# A nanobody against an HMA domain-containing protein from Spirochaetota

Target sequence: MQEISLTLIKNSKSDLNRLNHTLENMEGLYEFNISKEENHLTAKIDQKLNAQHLINEINIHTGYKAF

Starting nanobody, numbered sequentially along the chain: QVQLVESGGGLVQAGGSLRLSCAASGNLSGVEAVGWYRQTPGSQRELVATILREDGVFAGNTNYVDSVKGRFTISGDNAKNTVYLQMSSLKPEDTAVYYCNLVKDDVENDDFDDYWGQGTQVTVSS

Computed backbone of the complex, before any changes:
């Protein structure tokens, strides 16, 4: 298990419900926290889960940009 | 169109310091964040540090990869549209090409655009 910290940015297409849904359905993601300002994400992930895969899924499905 | 000009790389002894600069020009409307990445031969590019632009300024909302926390500081000079990476207590494992990345909200395409500099080499000798 590893803990990662990502920066988030949002625009008019960003949708917090879609972000939560994407993260809740991600295999290998055990827990996460999105800051009140929606600019910071921490997550505890399986060592087999590629952090870049998490970033890609956020960028594709949620309207946010993670990095 | 955004242009990024990186500078400040070079050869330094372990324990030394360098300051990288990333000067941005062009249409900076919609810039949301700047980051520094690094890459060694045979590896994927690694995020090193990010700074958010909030209300048109680089204020202090920053993030770092664990391996550089306490040693590297990202900051901005809003008057010069320049972001810095101050690197201290450098180690041989910090040797890499460092790239500046700028992320811009592309309102016309409802997406984010990434802009990259050409990179600057940092070499830390033991």
């Amino acid at each position: 298990m590893q803990e990662i910290s990502l920066t988030l940015i949002k625009n008019s297409k960003s949708d917090l419900n879609r972000l939560n849904h994407t993260l809740e359905n991600m295999e290998g993601l055990y827990e996460f926290n999105i800051s009140k300002e929606e600019n910071h994400l921490t997550a505890k992930i399986d060592q087999k889960l590629n952090a870049q895969h998490l970033i890609n899924e956020i960028n594709i499905h949620t309207g946010y940009k993670a990095f | 169109q955004v242009q990024l000009v990186e500078s400040g790389g070079g050869l330094v002894q372990a324990g030394g310091s360098l300051r990288l600069s990333c000067a941005a020009s062009g249409n900076l409307s919609g810039v949301e964040a700047v980051g520094w990445y690094r890459q060694t031969p045979g590896s994927q590019r690694e995020l090193v540090a990010t700074i958010l632009r909030e209300d048109g300024v680089f204020a202090g909302n920053t993030n770092y990869v664990d391996s550089v926390k306490g040693r590297f500081t990202i900051s901005g000079d809003n008057a010069k549209n320049t972001v810095y990476l101050q690197m201290s207590s450098l180690k041989p494992e910090d040797t890499a090409v460092y790239y500046c990345n700028l992320v811009k909200d592309d309102v016309e395409n409802d997406d984010f655009d990434d802009y990259w500099g050409q990179g600057t080499q940092v070499t830390v000798s033991s």

All structures and binding changes described here are computed predictions, not measurements.

## Loop contacts around the target's Asn39 and Asn11

Q: Does changing the binder's glutamate 54 to serine strengthen binding?

A: No, predicted binding stays about the same. In CDR2, Glu54 hydrogen-bonds to the target's Asn39, while Ser54 has no lasting contact, so that bond appears dispensable. The starting nanobody remains the reference, the design on which changes are made and judged.

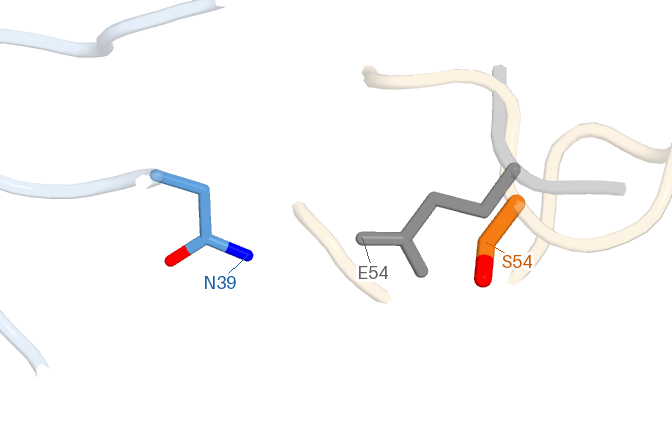
Glutamate 54 to serine near the target's Asn39, with the old side chain gray, the new one orange and the target blue. Dashes in these pictures mark polar contacts in a single prediction; the description keeps to bonds found in a majority of the models.

Q: Will the target be bound less tightly after changing the binder's aspartate 110 to glycine, aspartate 111 to histidine and phenylalanine 112 to histidine?

A: Yes, looser binding is predicted. In the reference CDR3, Phe112 rests against the target's Ile9, Lys10, Asn11 and Lys65, Asp110 meets Lys13, and Asp111 grazes Asn11. The new design cannot be placed reliably. Losing the hydrophobic ring is a plausible cause, but that change is not isolated.

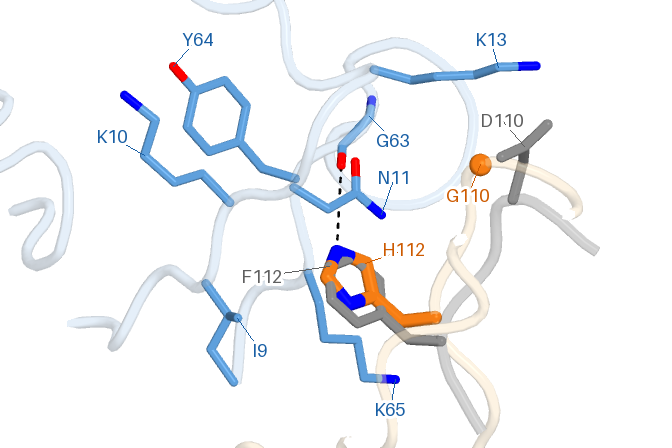
Phenylalanine 112 to histidine and aspartate 110 to glycine, near the target's Ile9, Lys13 and Lys65.

Q: Does changing the binder's glutamate 32 to threonine, glutamate 54 to tyrosine and aspartate 111 to tyrosine reduce binding?

A: No, predicted binding holds, and the reference stays. Thr32 only brushes the target's Ile9, where Glu32 packs. Tyr54 keeps the hydrogen bond to the target's Asn39, and Tyr111 skims its Asn11 and Lys13. These acidic side chains seem replaceable in this design.

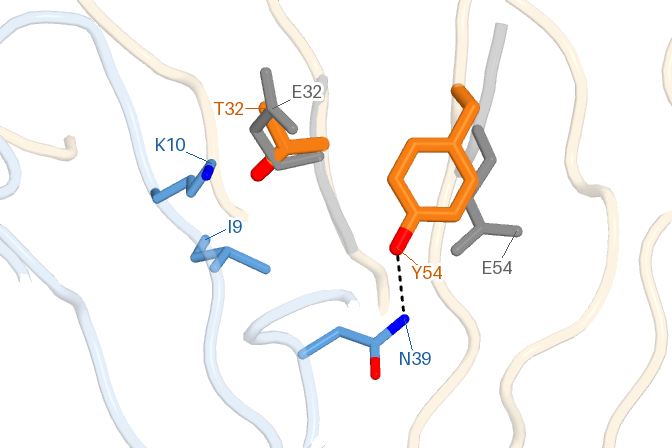
Glutamate 32 to threonine and glutamate 54 to tyrosine, with the target's Ile9, Lys10 and Asn39.

Q: Is the effect on affinity positive, negative or null when the binder's glutamate 32 changes to tyrosine, threonine 50 to serine and aspartate 105 to arginine?

A: The predicted effect is negative. In the reference, Glu32 touches the target's Ile9, Thr50 its Thr7 and Phe67, and Asp105 hydrogen-bonds to its Asn11. The new contacts are uncertain. Serine removes a methyl group while tyrosine and arginine add bulk, and any of these could disturb the fit.

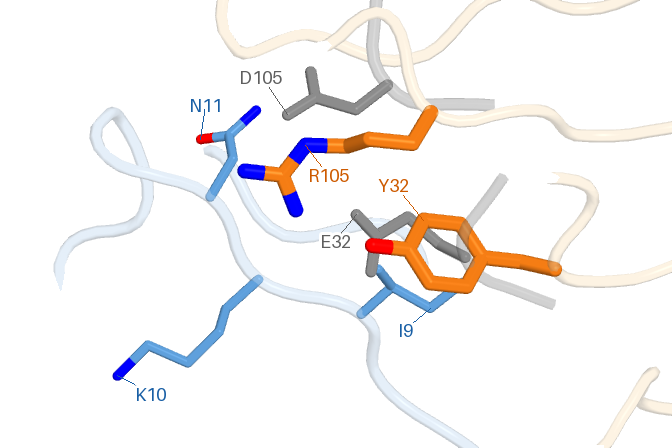
Aspartate 105 to arginine and glutamate 32 to tyrosine, with the target's Ile9, Lys10 and Asn11.

## The target's strands at Thr7, Ile9, Lys65 and Phe67

Q: How does binding shift, if at all, on changing the binder's alanine 33 to methionine and leucine 52 to methionine?

A: Predicted binding shifts downward. Ala33 in CDR1 sits against the target's Phe67, and Leu52 in CDR2 against its Thr7 and Asn39. No dependable arrangement emerges with the methionines, whose longer, flexible chains may suit these spaces poorly.

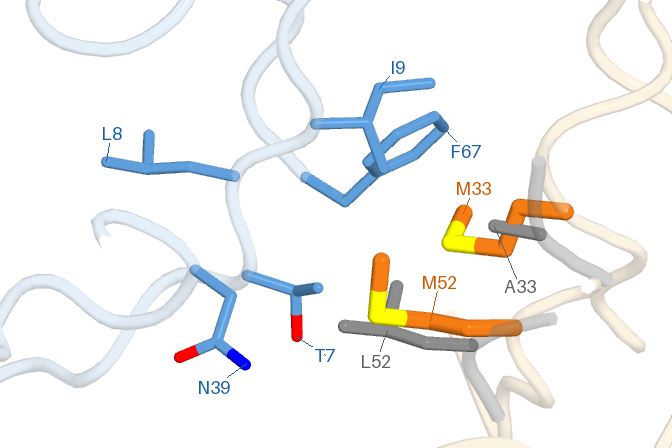
Leucine 52 to methionine and alanine 33 to methionine, near the target's Thr7, Asn39 and Phe67.

Q: What happens to predicted affinity on changing the binder's alanine 33 to leucine, valine 103 to leucine and aspartate 110 to glutamine?

A: Predicted affinity falls. In the reference, Ala33 meets the target's Phe67, Val103 its Ile9 and Lys65, and Asp110 its Lys13. Every replacement is larger, so crowding is possible, but the modelled complex is too uncertain to show it.

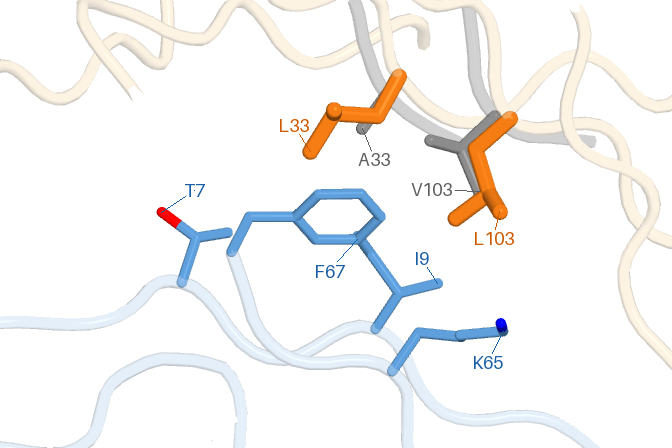
Valine 103 to leucine and alanine 33 to leucine, near the target's Ile9, Lys65 and Phe67.

Q: Does changing the binder's threonine 50 to aspartate and phenylalanine 112 to glycine strengthen binding?

A: No, predicted binding gets weaker, and the binder's position is unresolved. Aspartate would bring a charge beside the target's nonpolar Phe67, while glycine removes the ring lying against its Ile9 and Lys65. Either could be costly.

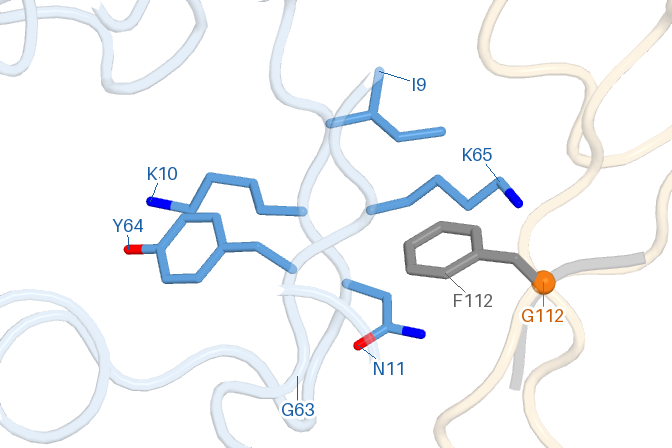
Phenylalanine 112 to glycine, overlaid on the reference pose near the target's Ile9, Asn11 and Lys65.

Q: Will the target be bound less tightly after changing the binder's alanine 33 to tryptophan?

A: Yes, less tightly, according to the prediction. Alanine's methyl group fits against the target's Phe67, and the tryptophan design finds no convincing placement. This lone change suggests limited room, consistent with the designs containing Met33 and Leu33.

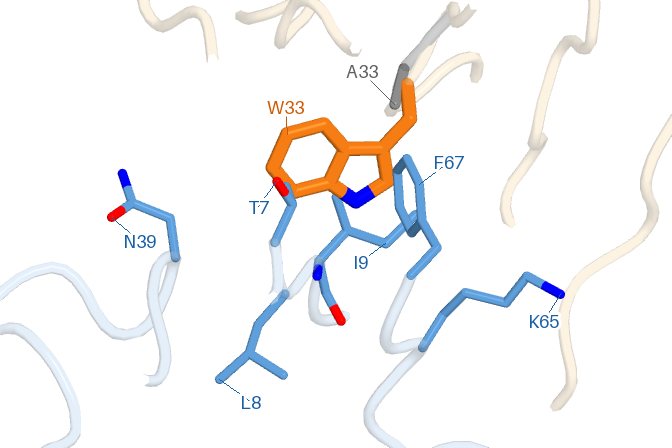
Alanine 33 to tryptophan, overlaid on the reference pose near the target's Thr7, Ile9 and Phe67.

Q: Does changing the binder's glutamate 32 to isoleucine reduce binding?

A: No, predicted binding holds. Both side chains lie against the target's Ile9. Elsewhere, the binder's Leu47 gains contact with the target's Gln52 and Ile55, and the binder's Asn63 with the target's Phe67 backbone. The binder's Thr50 loses its bond to the target's Thr7, and contacts with the target's Asn39 disappear. Gains and losses may cancel, and the change is not kept.

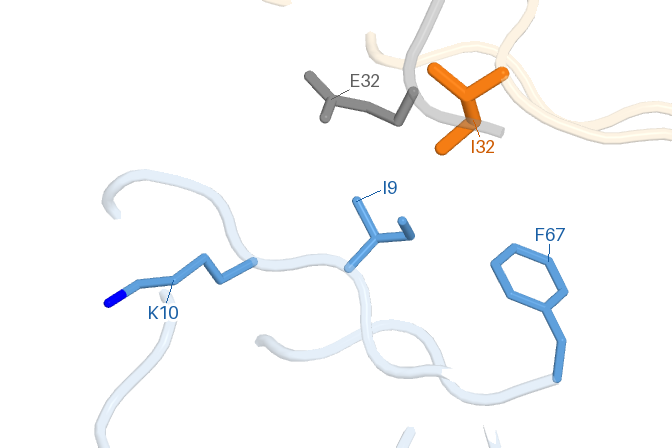
Glutamate 32 to isoleucine, with the target's Ile9, Lys10 and Phe67.

Q: Is the effect of changing the binder's threonine 50 to alanine and phenylalanine 112 to lysine positive, negative or null?

A: Negative for predicted affinity, with no trustworthy structure to inspect. Alanine offers less surface to the target's Phe67, and lysine would put a flexible, positive chain near its Lys10 and Lys65. Lost packing or repulsion could be responsible.

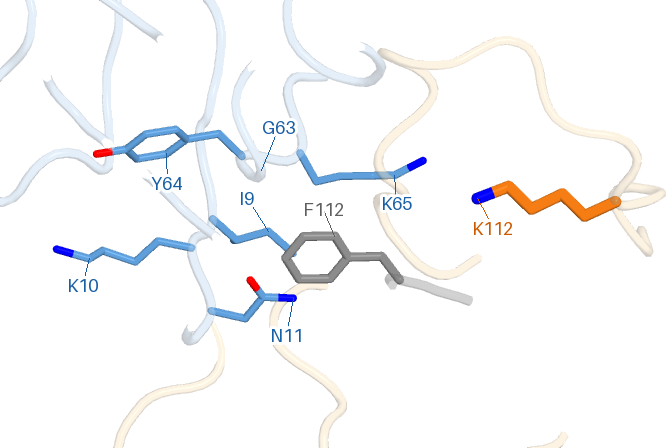
Phenylalanine 112 to lysine, overlaid on the reference pose near the target's Ile9, Lys10 and Lys65.

Q: How does binding shift, if at all, on changing the binder's threonine 50 to valine and phenylalanine 112 to tryptophan?

A: Predicted binding shifts sharply upward, and this design becomes the reference. Val50 gives up the hydrogen bond to the target's Thr7 but still meets its Phe67, now with a wholly nonpolar side chain of similar shape. Trp112 keeps phenylalanine's packing partners, and its ring NH allows a hydrogen bond to the backbone of the target's Gly63.

The binder's framework also engages, with Gln44 bonding to the target's Asn56, and Glu46 and Leu47 reaching the target's Gln52. Contacts with the target's Asn39 are lost, and the binder's Val103 leaves the target's Ile9. Both changes make chemical sense, but their contributions cannot be separated.

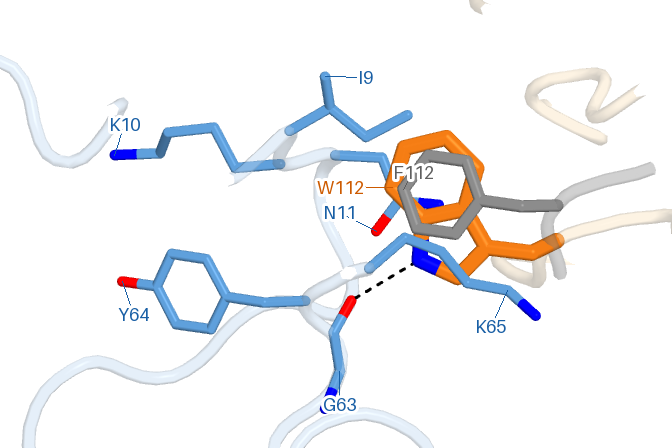
Phenylalanine 112 to tryptophan, with the target's Ile9, Lys10, Asn11, Gly63 and Lys65.

## CDR3 beside the target's Ser12 and Lys13

Q: What happens to predicted affinity on changing the binder's leucine 52 to aspartate, aspartate 110 to glutamate and aspartate 111 to glutamine?

A: Predicted affinity falls steeply. Asp52 loses most of leucine's packing against the target's Thr7 and Ile9. Glu110 bonds through its backbone to the target's Lys13 but lacks aspartate's bond to Ser12, and Gln111 loses a salt bridge to that same lysine. Framework contacts with the target's Gln52 and Asn56 also go, so several losses may contribute.

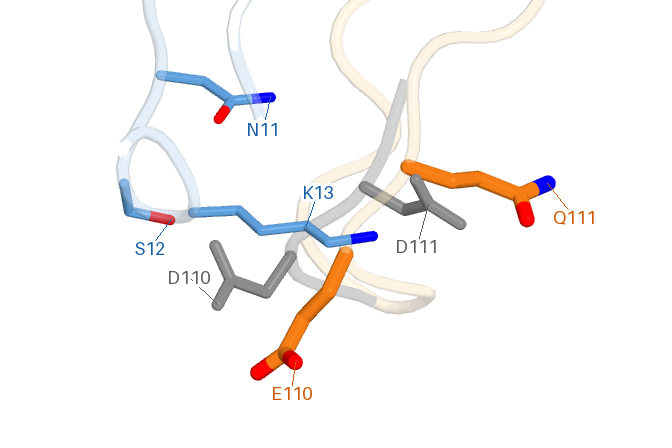
Aspartate 110 to glutamate and aspartate 111 to glutamine, with the target's Asn11, Ser12 and Lys13.

Q: Does changing the binder's aspartate 110 to lysine strengthen binding?

A: Yes, it strengthens predicted binding, and Lys110 joins the reference. Asp110 hydrogen-bonds to the target's Ser12 and Lys13 backbone, whereas lysine only grazes those residues. The contacts do not explain the gain, though they suggest those bonds are unnecessary.

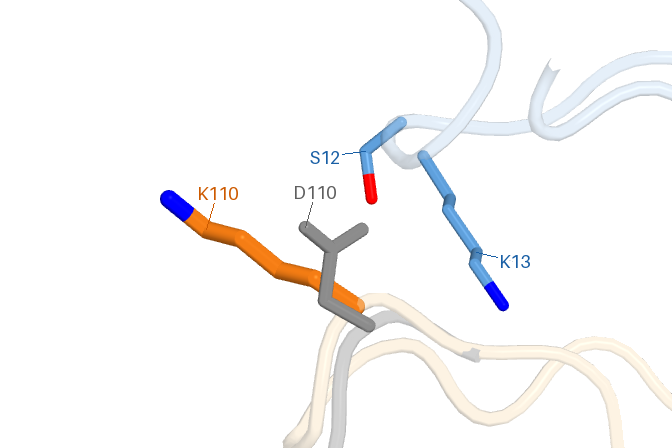
Aspartate 110 to lysine, with the target's Ser12 and Lys13.

Q: Will the target be bound less tightly after changing the binder's valine 50 to threonine, lysine 110 to glycine and aspartate 111 to glycine?

A: Yes, much weaker binding is predicted. Thr50 recovers its bond to the target's Thr7, and other binder residues gain contacts there and at the target's Ile9. However, Gly111, while still bonded through its backbone to the target's Asn11, cannot form the salt bridge to Lys13. The framework also lets go of the target's Gln52 and Asn56. These losses, or a floppier CDR3 from adjacent glycines, may outweigh the gains.

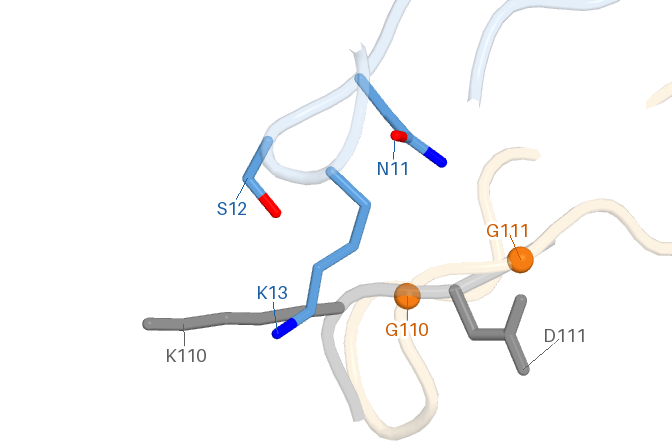
Aspartate 111 to glycine and lysine 110 to glycine, with the target's Asn11, Ser12 and Lys13.

## Around the target's Asn11 and Gly63

Q: Does changing the binder's tryptophan 112 to serine reduce binding?

A: Yes, it greatly reduces predicted binding, leaving no well-defined complex. Serine is probably too small to span the target's Ile9, Lys10, Asn11 and Lys65 or reach its Gly63 backbone. Because this change stands alone, it points directly to the importance of Trp112.

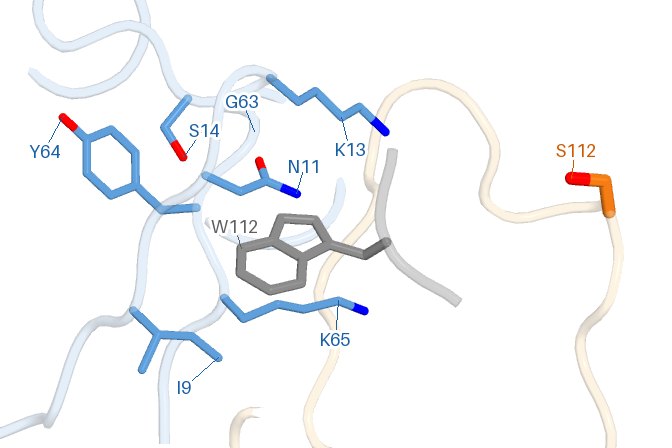
Tryptophan 112 to serine, overlaid on the reference pose near the target's Ile9, Gly63 and Lys65.

Q: Is the effect on affinity positive, negative or null when the binder's serine 29 changes to tyrosine, aspartate 55 to asparagine and aspartate 105 to asparagine?

A: The predicted effect is positive, and all three changes enter the reference. Binder positions 29 and 55 make no persistent target contact before or after. Asn105, a neutral counterpart of aspartate, keeps the hydrogen bond and packing with the target's Asn11. Removing negative charge may help, but the contacts leave the gain unexplained.

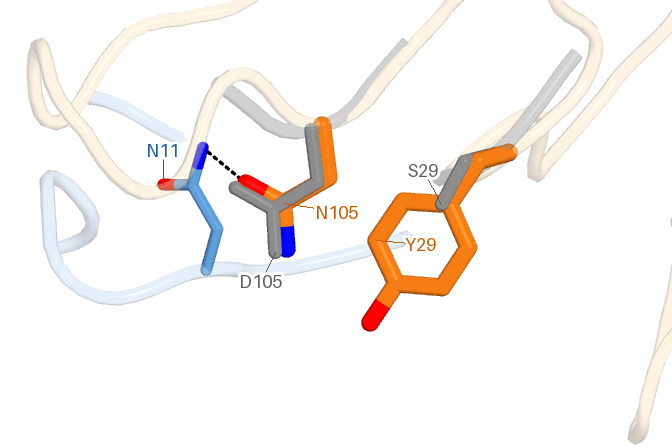
Aspartate 105 to asparagine and serine 29 to tyrosine, with the target's Asn11.

Q: How does binding shift, if at all, on changing the binder's valine 50 to methionine and tryptophan 112 to asparagine?

A: Predicted binding shifts far downward, and the new contacts cannot be assigned. Asparagine lacks the broad ring that covers the target's Ile9 and Lys65, a likely cause given the serine result. Methionine may also crowd the target's Phe67.

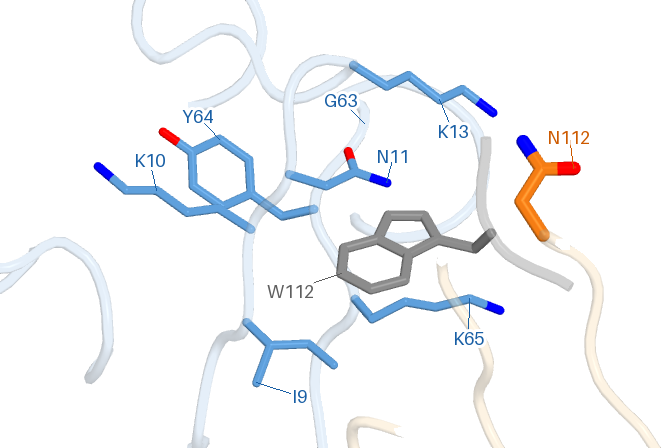
Tryptophan 112 to asparagine, overlaid on the reference pose near the target's Ile9, Gly63 and Lys65.

## The whole interface

The best design overall: QVQLVESGGGLVQAGGSLRLSCAASGNLYGVEAVGWYRQTPGSQRELVAVILRENGVFAGNTNYVDSVKGRFTISGDNAKNTVYLQMSSLKPEDTAVYYCNLVKNDVENKDWDDYWGQGTQVTVSS

It carries serine 29 to tyrosine, threonine 50 to valine, aspartate 55 to asparagine, aspartate 105 to asparagine, aspartate 110 to lysine and phenylalanine 112 to tryptophan. Its predicted binding is far stronger than the starting nanobody's, and its interface is modelled with confidence.

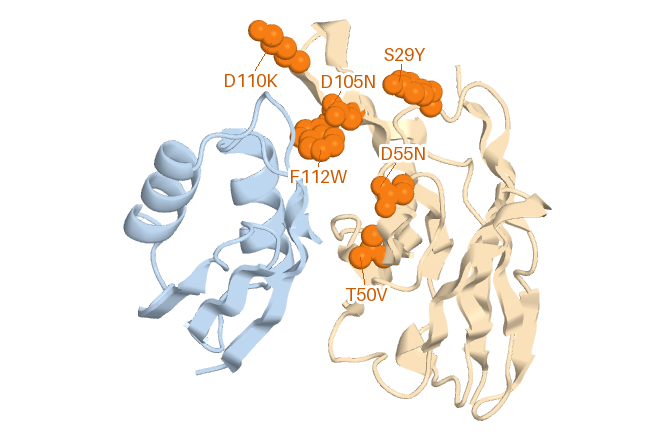
The final complex, with the target pale blue, the binder pale orange and the changed side chains as orange spheres.

The predictions favor a large aromatic side chain at binder position 112, with tryptophan covering the target's Ile9, Lys10, Asn11 and Lys65 and bonding to its Gly63. Around the target's Phe67 they favor compact nonpolar residues, namely the binder's Ala33, Val50 and Val103, with Leu52 nearby against the target's Thr7 and Ile9.

In the favored design, the binder's Asp111 and Asp114 form salt bridges with the target's Lys13 and Lys65, and the binder's Asn105 bonds to the target's Asn11. Lysine is preferred to aspartate at binder position 110, while positions 32 and 54 appear tolerant. Framework residues Gln44, Glu46 and Leu47 extend the interface to the target's helix around Gln52, although neither they nor the binder's Asp114 are varied here.

The predictions argue most directly against a bulky side chain at binder position 33 and a small one at 112. Placing a charge at binder positions 50, 52 or 112, or glycines at 110 and 111, also looks unfavorable, though that evidence comes only from combined changes.